Interviewer: What surface does the binder cover on this target, the acyl-coenzyme A thioesterase THEM4 from Nocardioidaceae?

The target sequence: MHRFDPRQEGAPGITHGGLVAAAFDDLFGFLLYRVGELAVTRSLTVEYLRPVLLRTDYEFSAHVRDRSGRRLHVEAAALDADDSPVATAHATFVVVDVEHFEQGNPVGRS

The starting minibinder: MIEIIVVLRDPGDATPEEQERTAQVVRRFLEETGPPSPALRAAFERHLRRLRDVFDIREIRVREN

Predicted starting complex, target first:
């Protein structure tokens, strides 16, 4: 008899929805690093279309949709091996300067 | 438009081999992207420590459209 792993308390064989959201947030991190922006997450929305399976490769892609002032709007999708979406995400990030980031209180900046 | 593409999986319990592969893939991405500002690099490296324990990242690509 197997005990539940707290990190896998969802359905057996299925990635927990919180981990899928974390994957999108990490993906956006790679995107922001590549485009050279230091930013904090303002919002993240994930739509779960089909189960994301353990031990299964998915192709996550992300891009900047547009930019308005200090806000970056980003979009992403996760595709299975047949190029069919299993989840999508969009997010807004707020660009911060390094001086405000290093002051230890980056939240609430505009 | 710049698009980041990452091939990843949730390994359940990642093996040392999977963790090392993820570290190498991420390291290559950082090297190919070049040195950003020191603040951005430092912030991202703290994030990286968390990433390597969660996902098996098999590939990172950058596409410019």
């Amino acid at each position: 008899m197997h005990r539940f792993d707290p990190r896998q308390e969802g359905a057996p064989g299925i990635t927990h929805g919180g981990l899928v959201a974390a994957a999108f947030d990490d993906l956006f991190g790679f995107l922001l690093y590549r485009v050279g922006e230091l930013a904090v997450t303002r919002s993240l929305t994930v739509e779960y279309l089909r189960p994301v399976l353990l031990r299964t490769d998915y192709e996550f892609s992300a891009h900047v949709r547009d930019r308005s002032g200090r806000r970056l709007h980003v979009e992403a999708a996760a595709l299975d091996a047949d190029d069919s979406p299993v989840a999508t995400a969009h997010a807004t990030f707020v660009v911060v300067d390094v001086e405000h980031f290093e002051q230890g209180n980056p939240v609430g900046r505009s | 438009m710049i698009e980041i593409i990452v091939v990843l999986r949730d390994p359940g319990d990642a093996t040392p081999e999977e963790q090392e592969r993820t570290a190498q893939v991420v390291r290559r991405f950082l090297e190919e992207t070049g040195p950003p500002s020191p603040a951005l690099r430092a912030a991202f490296e703290r994030h990286l420590r968390r990433l390597r324990d969660v996902f098996d990242i098999r590939e990172i690509r950058v596409r410019e459209n």

Designer: It covers an exposed strand edge and the neighboring helix. The binder's first strand pairs with target Tyr58, Phe60 and Ala62, while its helices and second strand gather around target Phe30, Tyr33 and Arg34. All structures and binding outcomes here are computer predictions, not measurements.

Interviewer: What does V62T do, in the binder's second strand?

Designer: It is predicted to improve binding and becomes the incumbent, the design to beat. Threonine rests against target Arg34 as valine does. Its hydroxyl may suit that polar neighbor, though no new hydrogen bond appears.

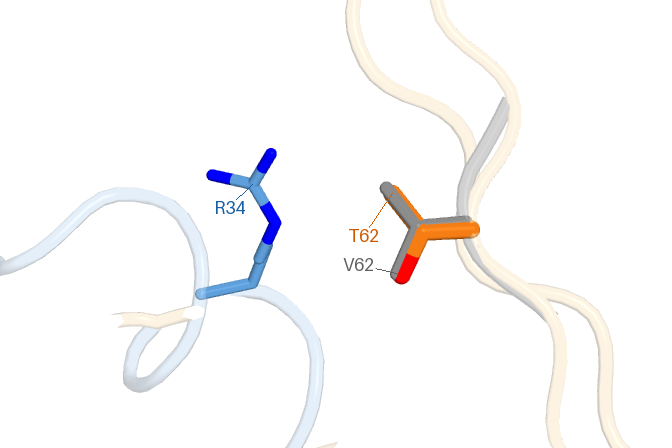
V62T beside target Arg34, with the old side chain gray, the new one orange and target residues blue. Dashes in these pictures mark polar contacts in a single prediction; the description keeps to bonds found in a majority of the models.

Interviewer: And L40H, in the second helix?

Designer: Predicted binding is weaker. Histidine gains a hydrogen bond to the backbone of target Glu37 but gives up leucine's packing against target Tyr33, apparently a poor exchange.

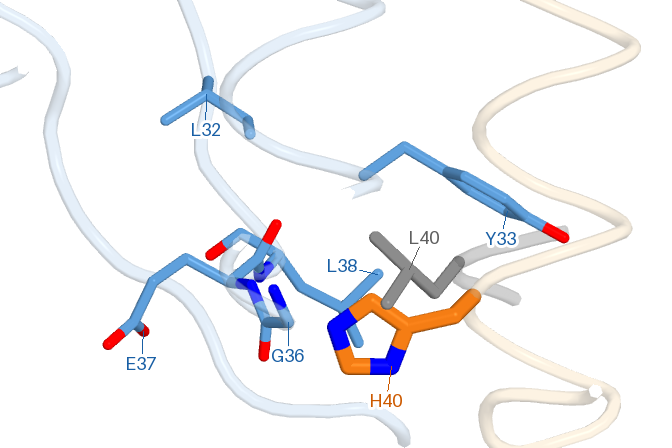
L40H near target Tyr33, Glu37 and Leu38.

Interviewer: What about D10L, at the end of the first strand?

Designer: It is computed to be unfavorable. Aspartate hydrogen-bonds to target Gln8 and Thr15. Leucine keeps the backbone bond to target Arg55 but cannot make those side-chain bonds, which probably explains the loss.

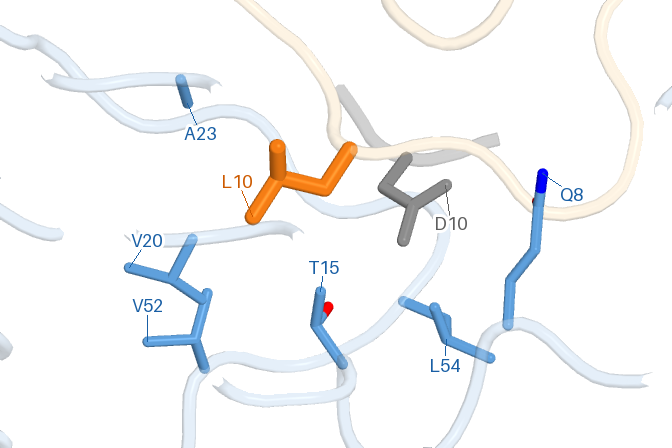
D10L with target Gln8, Thr15 and Leu54.

Interviewer: Does the charge reversal E64R matter?

Designer: Predicted binding is about the same, so the incumbent stays. A salt bridge to target Arg34 gives way to two nearby positive charges, suggesting that this bridge near the binder's end contributes little.

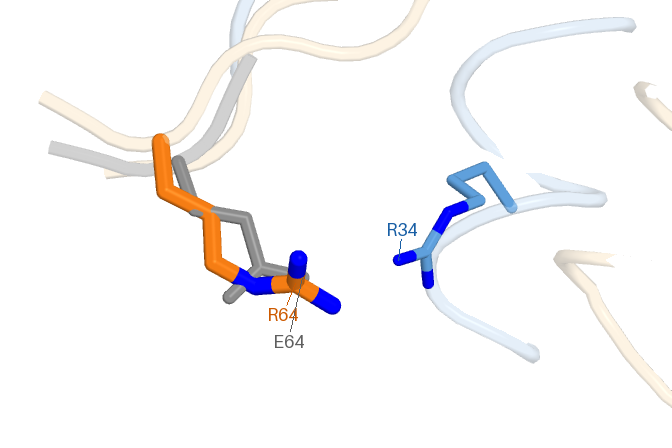
E64R next to target Arg34.

Interviewer: How does R9Q/P11V/P35V/A39I fare?

Designer: This mutant is more likely to bind, by the model, and all four mutations are carried forward. Binder Gln9 replaces a salt bridge to target Asp57 with a hydrogen bond, and binder Val11 makes a backbone hydrogen bond to target Arg55. Binder Val35 grazes target Tyr33, while binder Ile39 reaches target Leu38 and Phe101 instead of Val98. No single mutation can take the credit.

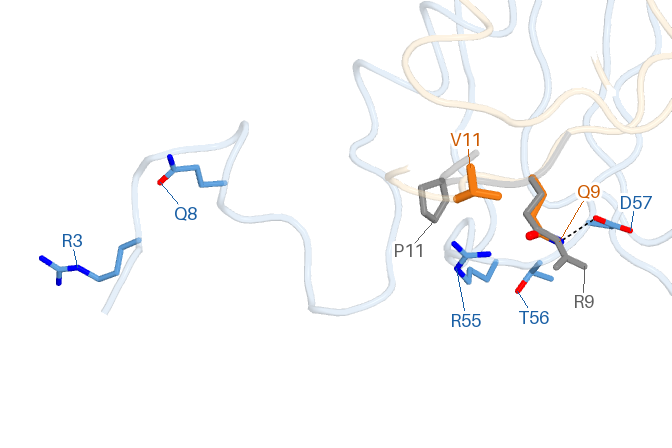
R9Q and P11V beside target Arg55, Thr56 and Asp57.

Interviewer: What if the first strand is trimmed with V6A?

Designer: That is predicted to impair binding. The backbone still pairs with target Phe60, but alanine no longer reaches target Leu27, likely leaving a hydrophobic gap.

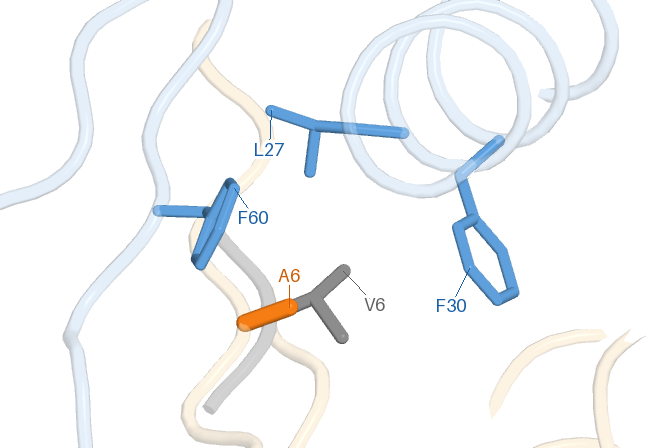
V6A among target Leu27, Phe30 and Phe60.

Interviewer: And H47N, in the second helix?

Designer: Binding is predicted to weaken. Histidine lies against target Asp25, Asp26, Gly29 and Phe30, and hydrogen-bonds to Asp26. Asparagine only brushes Asp26, so it may be too short.

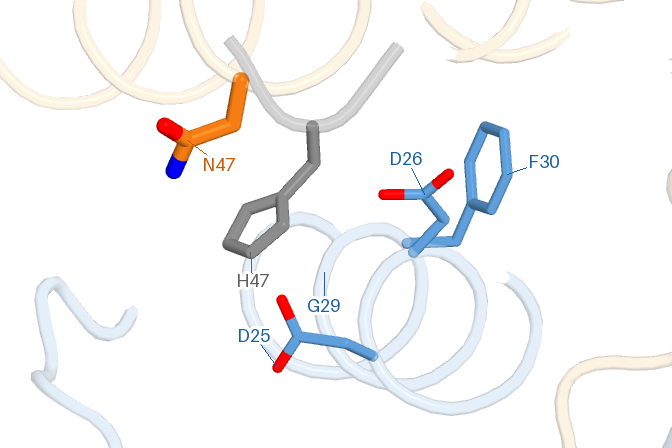
H47N facing target Asp25, Asp26, Gly29 and Phe30.

Interviewer: What happens with L30K/A43V/R50S/L51R?

Designer: The combination is computed to be unfavorable. Binder Ser50 loses arginine's salt bridges to target Asp25 and Asp26, and binder Arg51 loses leucine's packing on target Ala23, Asp26 and Phe30. Binder Lys30 only skims target Tyr33, and binder position 43 remains marginal. Any of these losses could contribute.

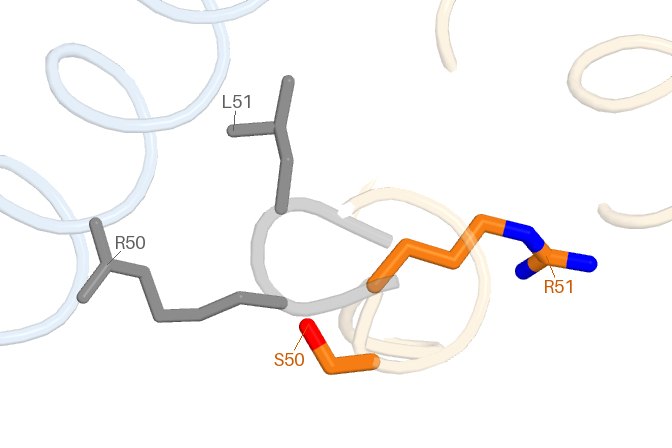
L51R and R50S, with the old binder laid onto the new pose and no target residue close enough to draw.

Interviewer: How about I4V/E18D/R50I/F55E?

Designer: By the model, it is less likely to bind. Binder Val4 keeps its strand pairing, but binder positions 18 and 50 lose their salt bridges, to target Arg55 and to target Asp25 and Asp26 respectively. Binder Glu55 also brings negative charge near target Asp26. Poorer charge matching is a plausible cause.

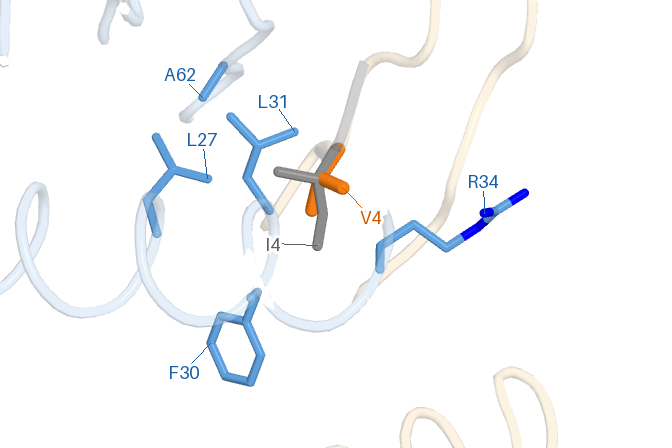
I4V with target Phe30, Leu31, Arg34 and Ala62.

Interviewer: What comes of L8Y/V11R/G34W/L40W?

Designer: Predicted binding is much weaker. Binder Tyr8 adds hydrogen bonds to target Asp26 and the Leu27 backbone, but binder Arg11 stops packing against target Arg55. Binder Trp34 loses glycine's backbone bond to target Tyr33, and binder Trp40 shifts off that ring. The added bulk may be hard to accommodate.

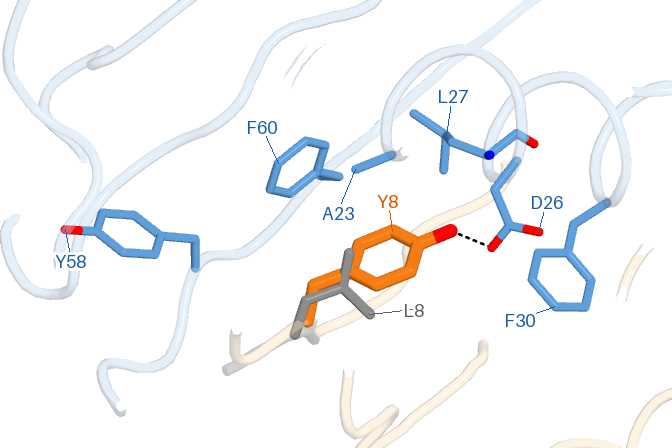
L8Y among target Asp26, Leu27, Tyr58 and Phe60.

Interviewer: And L8F alone?

Designer: It is computed to be strongly unfavorable. Phenylalanine keeps leucine's contacts with target Tyr58 and Phe60 and adds target Ala23, yet binder Ile4, Ile39 and His47 lose contacts elsewhere. I infer that a ring here crowds the interface, which would also fit the tyrosine mutant.

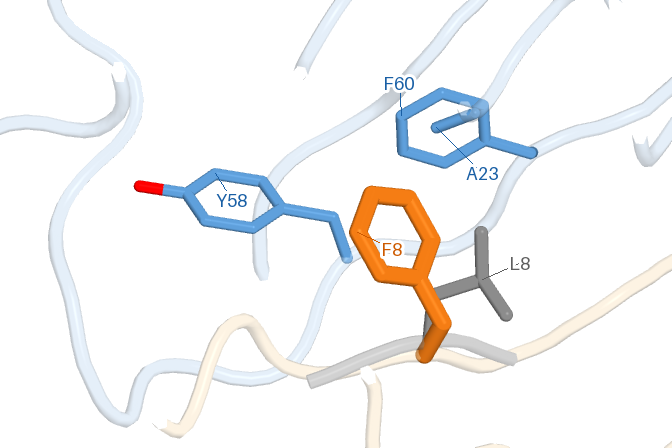
L8F with target Ala23, Tyr58 and Phe60.

Interviewer: What does H47Q do?

Designer: The mutation is predicted to impair binding. Glutamine hydrogen-bonds to target Asp26 and the Asp25 backbone but lacks histidine's broad packing, which seems to matter in this incumbent.

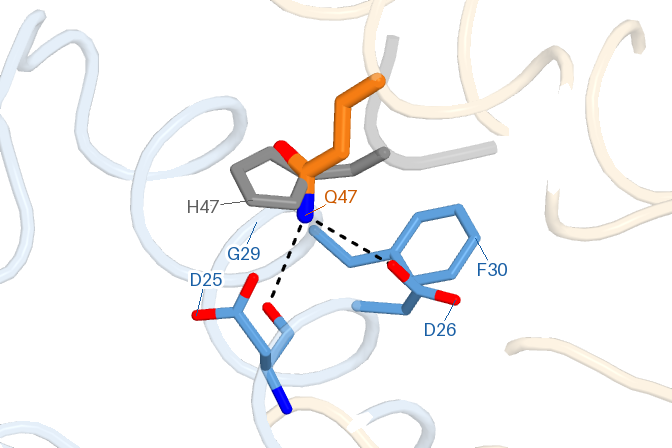
H47Q near target Asp25, Asp26, Gly29 and Phe30.

Interviewer: What about restoring two starting residues with V35P/I39A?

Designer: Predicted binding is weaker. Binder Pro35 loses the light touch on target Tyr33, and binder Ala39 exchanges target Leu38 and Phe101 for Val98. At least one of the replaced residues therefore appears useful.

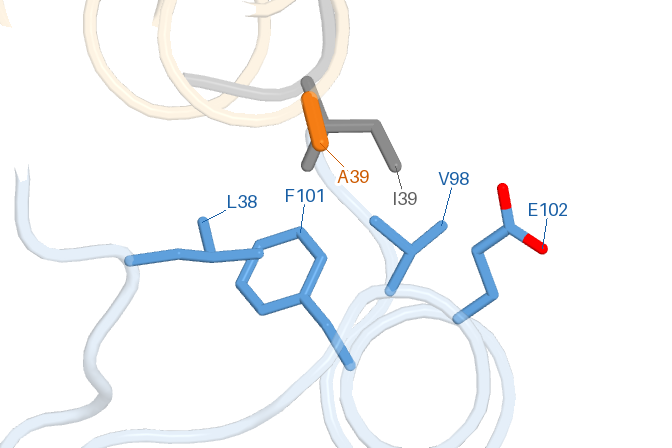
I39A with target Leu38, Val98 and Phe101.

Interviewer: And I39H/I60M?

Designer: The computed outcome is essentially unchanged, and the incumbent remains. Binder His39 keeps isoleucine's partners and adds target Val98 and a hydrogen bond to target Glu102. Binder Met60 covers target Phe30 as isoleucine does. Both positions may be tolerant, unless the effects cancel.

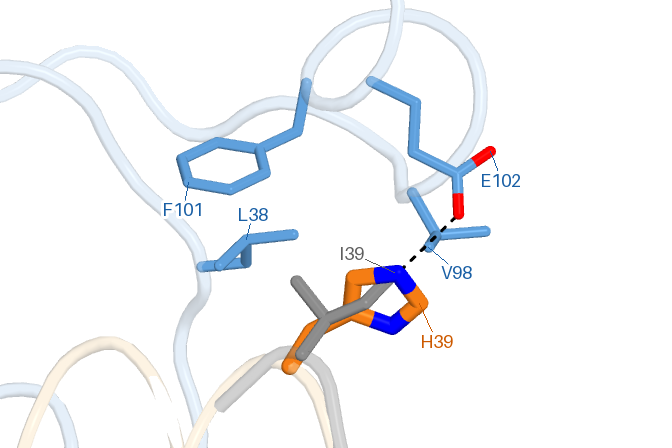
I39H among target Leu38, Val98, Phe101 and Glu102.

Interviewer: How does Q9E/G34L/F55M/T62N compare?

Designer: It is far less likely to bind, by the model. Binder Glu9 puts negative charge beside target Asp57, where glutamine makes a hydrogen bond. Binder Leu34 loses the backbone bond to target Tyr33, and binder Met55 hardly reaches target Ala23. Binder Asn62 hydrogen-bonds to target Arg34, apparently without compensating.

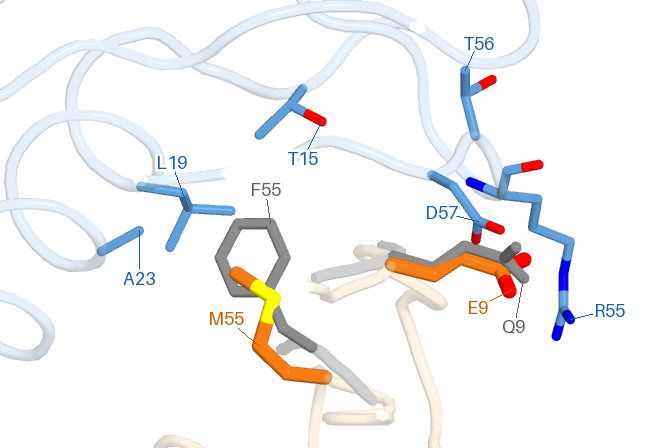
Q9E and F55M with target Ala23, Arg55 and Asp57.

Interviewer: What about I5H/V11W/L40T/R41I?

Designer: Together they are predicted to impair binding severely. Binder His5 gains a hydrogen bond to target Glu59, but binder Trp11 loses the backbone bond to target Arg55. Binder Thr40 keeps target Tyr33 while losing Gly36, Glu37 and Leu38, and binder position 41 stays peripheral. Looser contact with both target loops may be responsible.

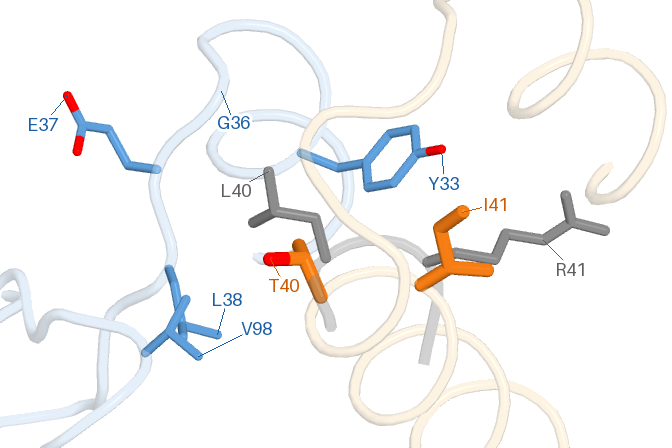
L40T and R41I near target Tyr33, Gly36, Glu37 and Leu38.

Interviewer: And F44V/H47Q?

Designer: Predicted binding is stronger, and this mutant becomes the incumbent. Binder Val44 touches target Phe30 and Tyr33 as phenylalanine does, while binder Gln47 packs against target Asp26 and hydrogen-bonds to its backbone. Since H47Q alone is computed to be unfavorable, F44V makes the difference in this pairing. The smaller side chain may let the helix settle differently, but there is no prediction for F44V alone.

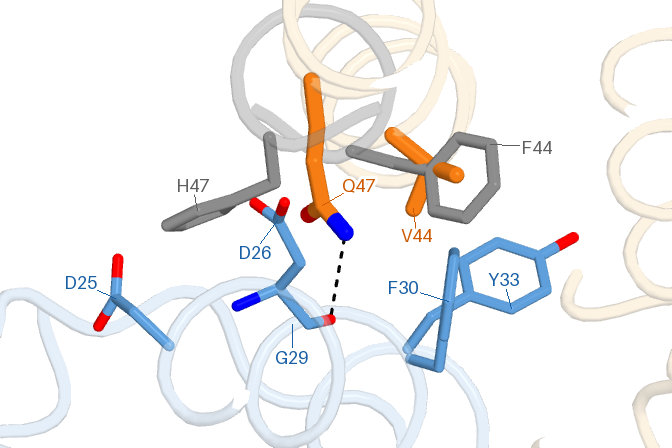
F44V and H47Q with target Asp26, Phe30 and Tyr33.

Interviewer: Which design is best overall?

Designer: That one, combining R9Q/P11V/P35V/A39I/F44V/H47Q/V62T. Its predicted binding is much stronger than the starting design's, and its interface is modelled with confidence.

Its sequence: MIEIIVVLQDVGDATPEEQERTAQVVRRFLEETGVPSPILRAAVERQLRRLRDVFDIREIRTREN

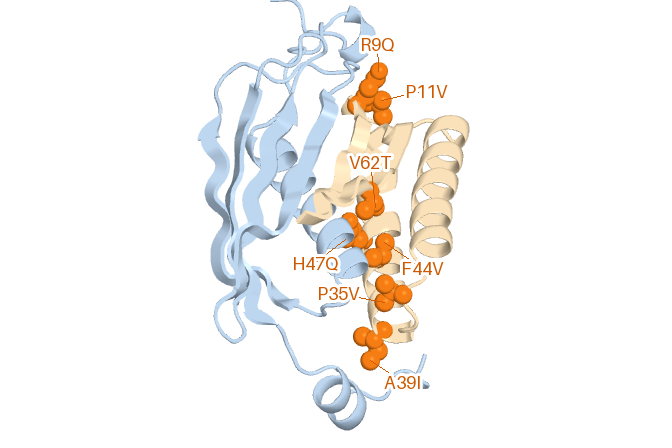
The final complex, with the target pale blue, the binder pale orange and side chains that differ from the start as orange spheres.

Interviewer: So what does this target want from a binder?

Designer: The predictions favor a strand paired along target Tyr58 to Ala62, with aliphatic side chains such as binder Ile4, Val6 and Leu8 facing target Leu27, Phe30 and Phe60. At the strand's end, they favor binder Asp10 hydrogen-bonding to target Thr15, with glutamine at 9 and valine at 11 as part of a favorable group.

Around target Phe30, Tyr33 and Leu38, they favor moderate hydrophobic bulk: leucine at binder position 40, valine at 35 with isoleucine at 39, and valine at 44 paired with glutamine at 47. Target Asp26 suits a hydrogen-bonding partner, and target Arg34 suits binder Thr62.

They disfavor aromatic rings at binder position 8, alanine at 6, leucine at 10 and histidine at 40. Less certainly, since the evidence comes from combined mutations, they argue against replacing binder Gly34 with bulky residues or placing acids near target Asp26 and Asp57. An extra hydrogen bond often fails to improve predicted binding when packing is lost.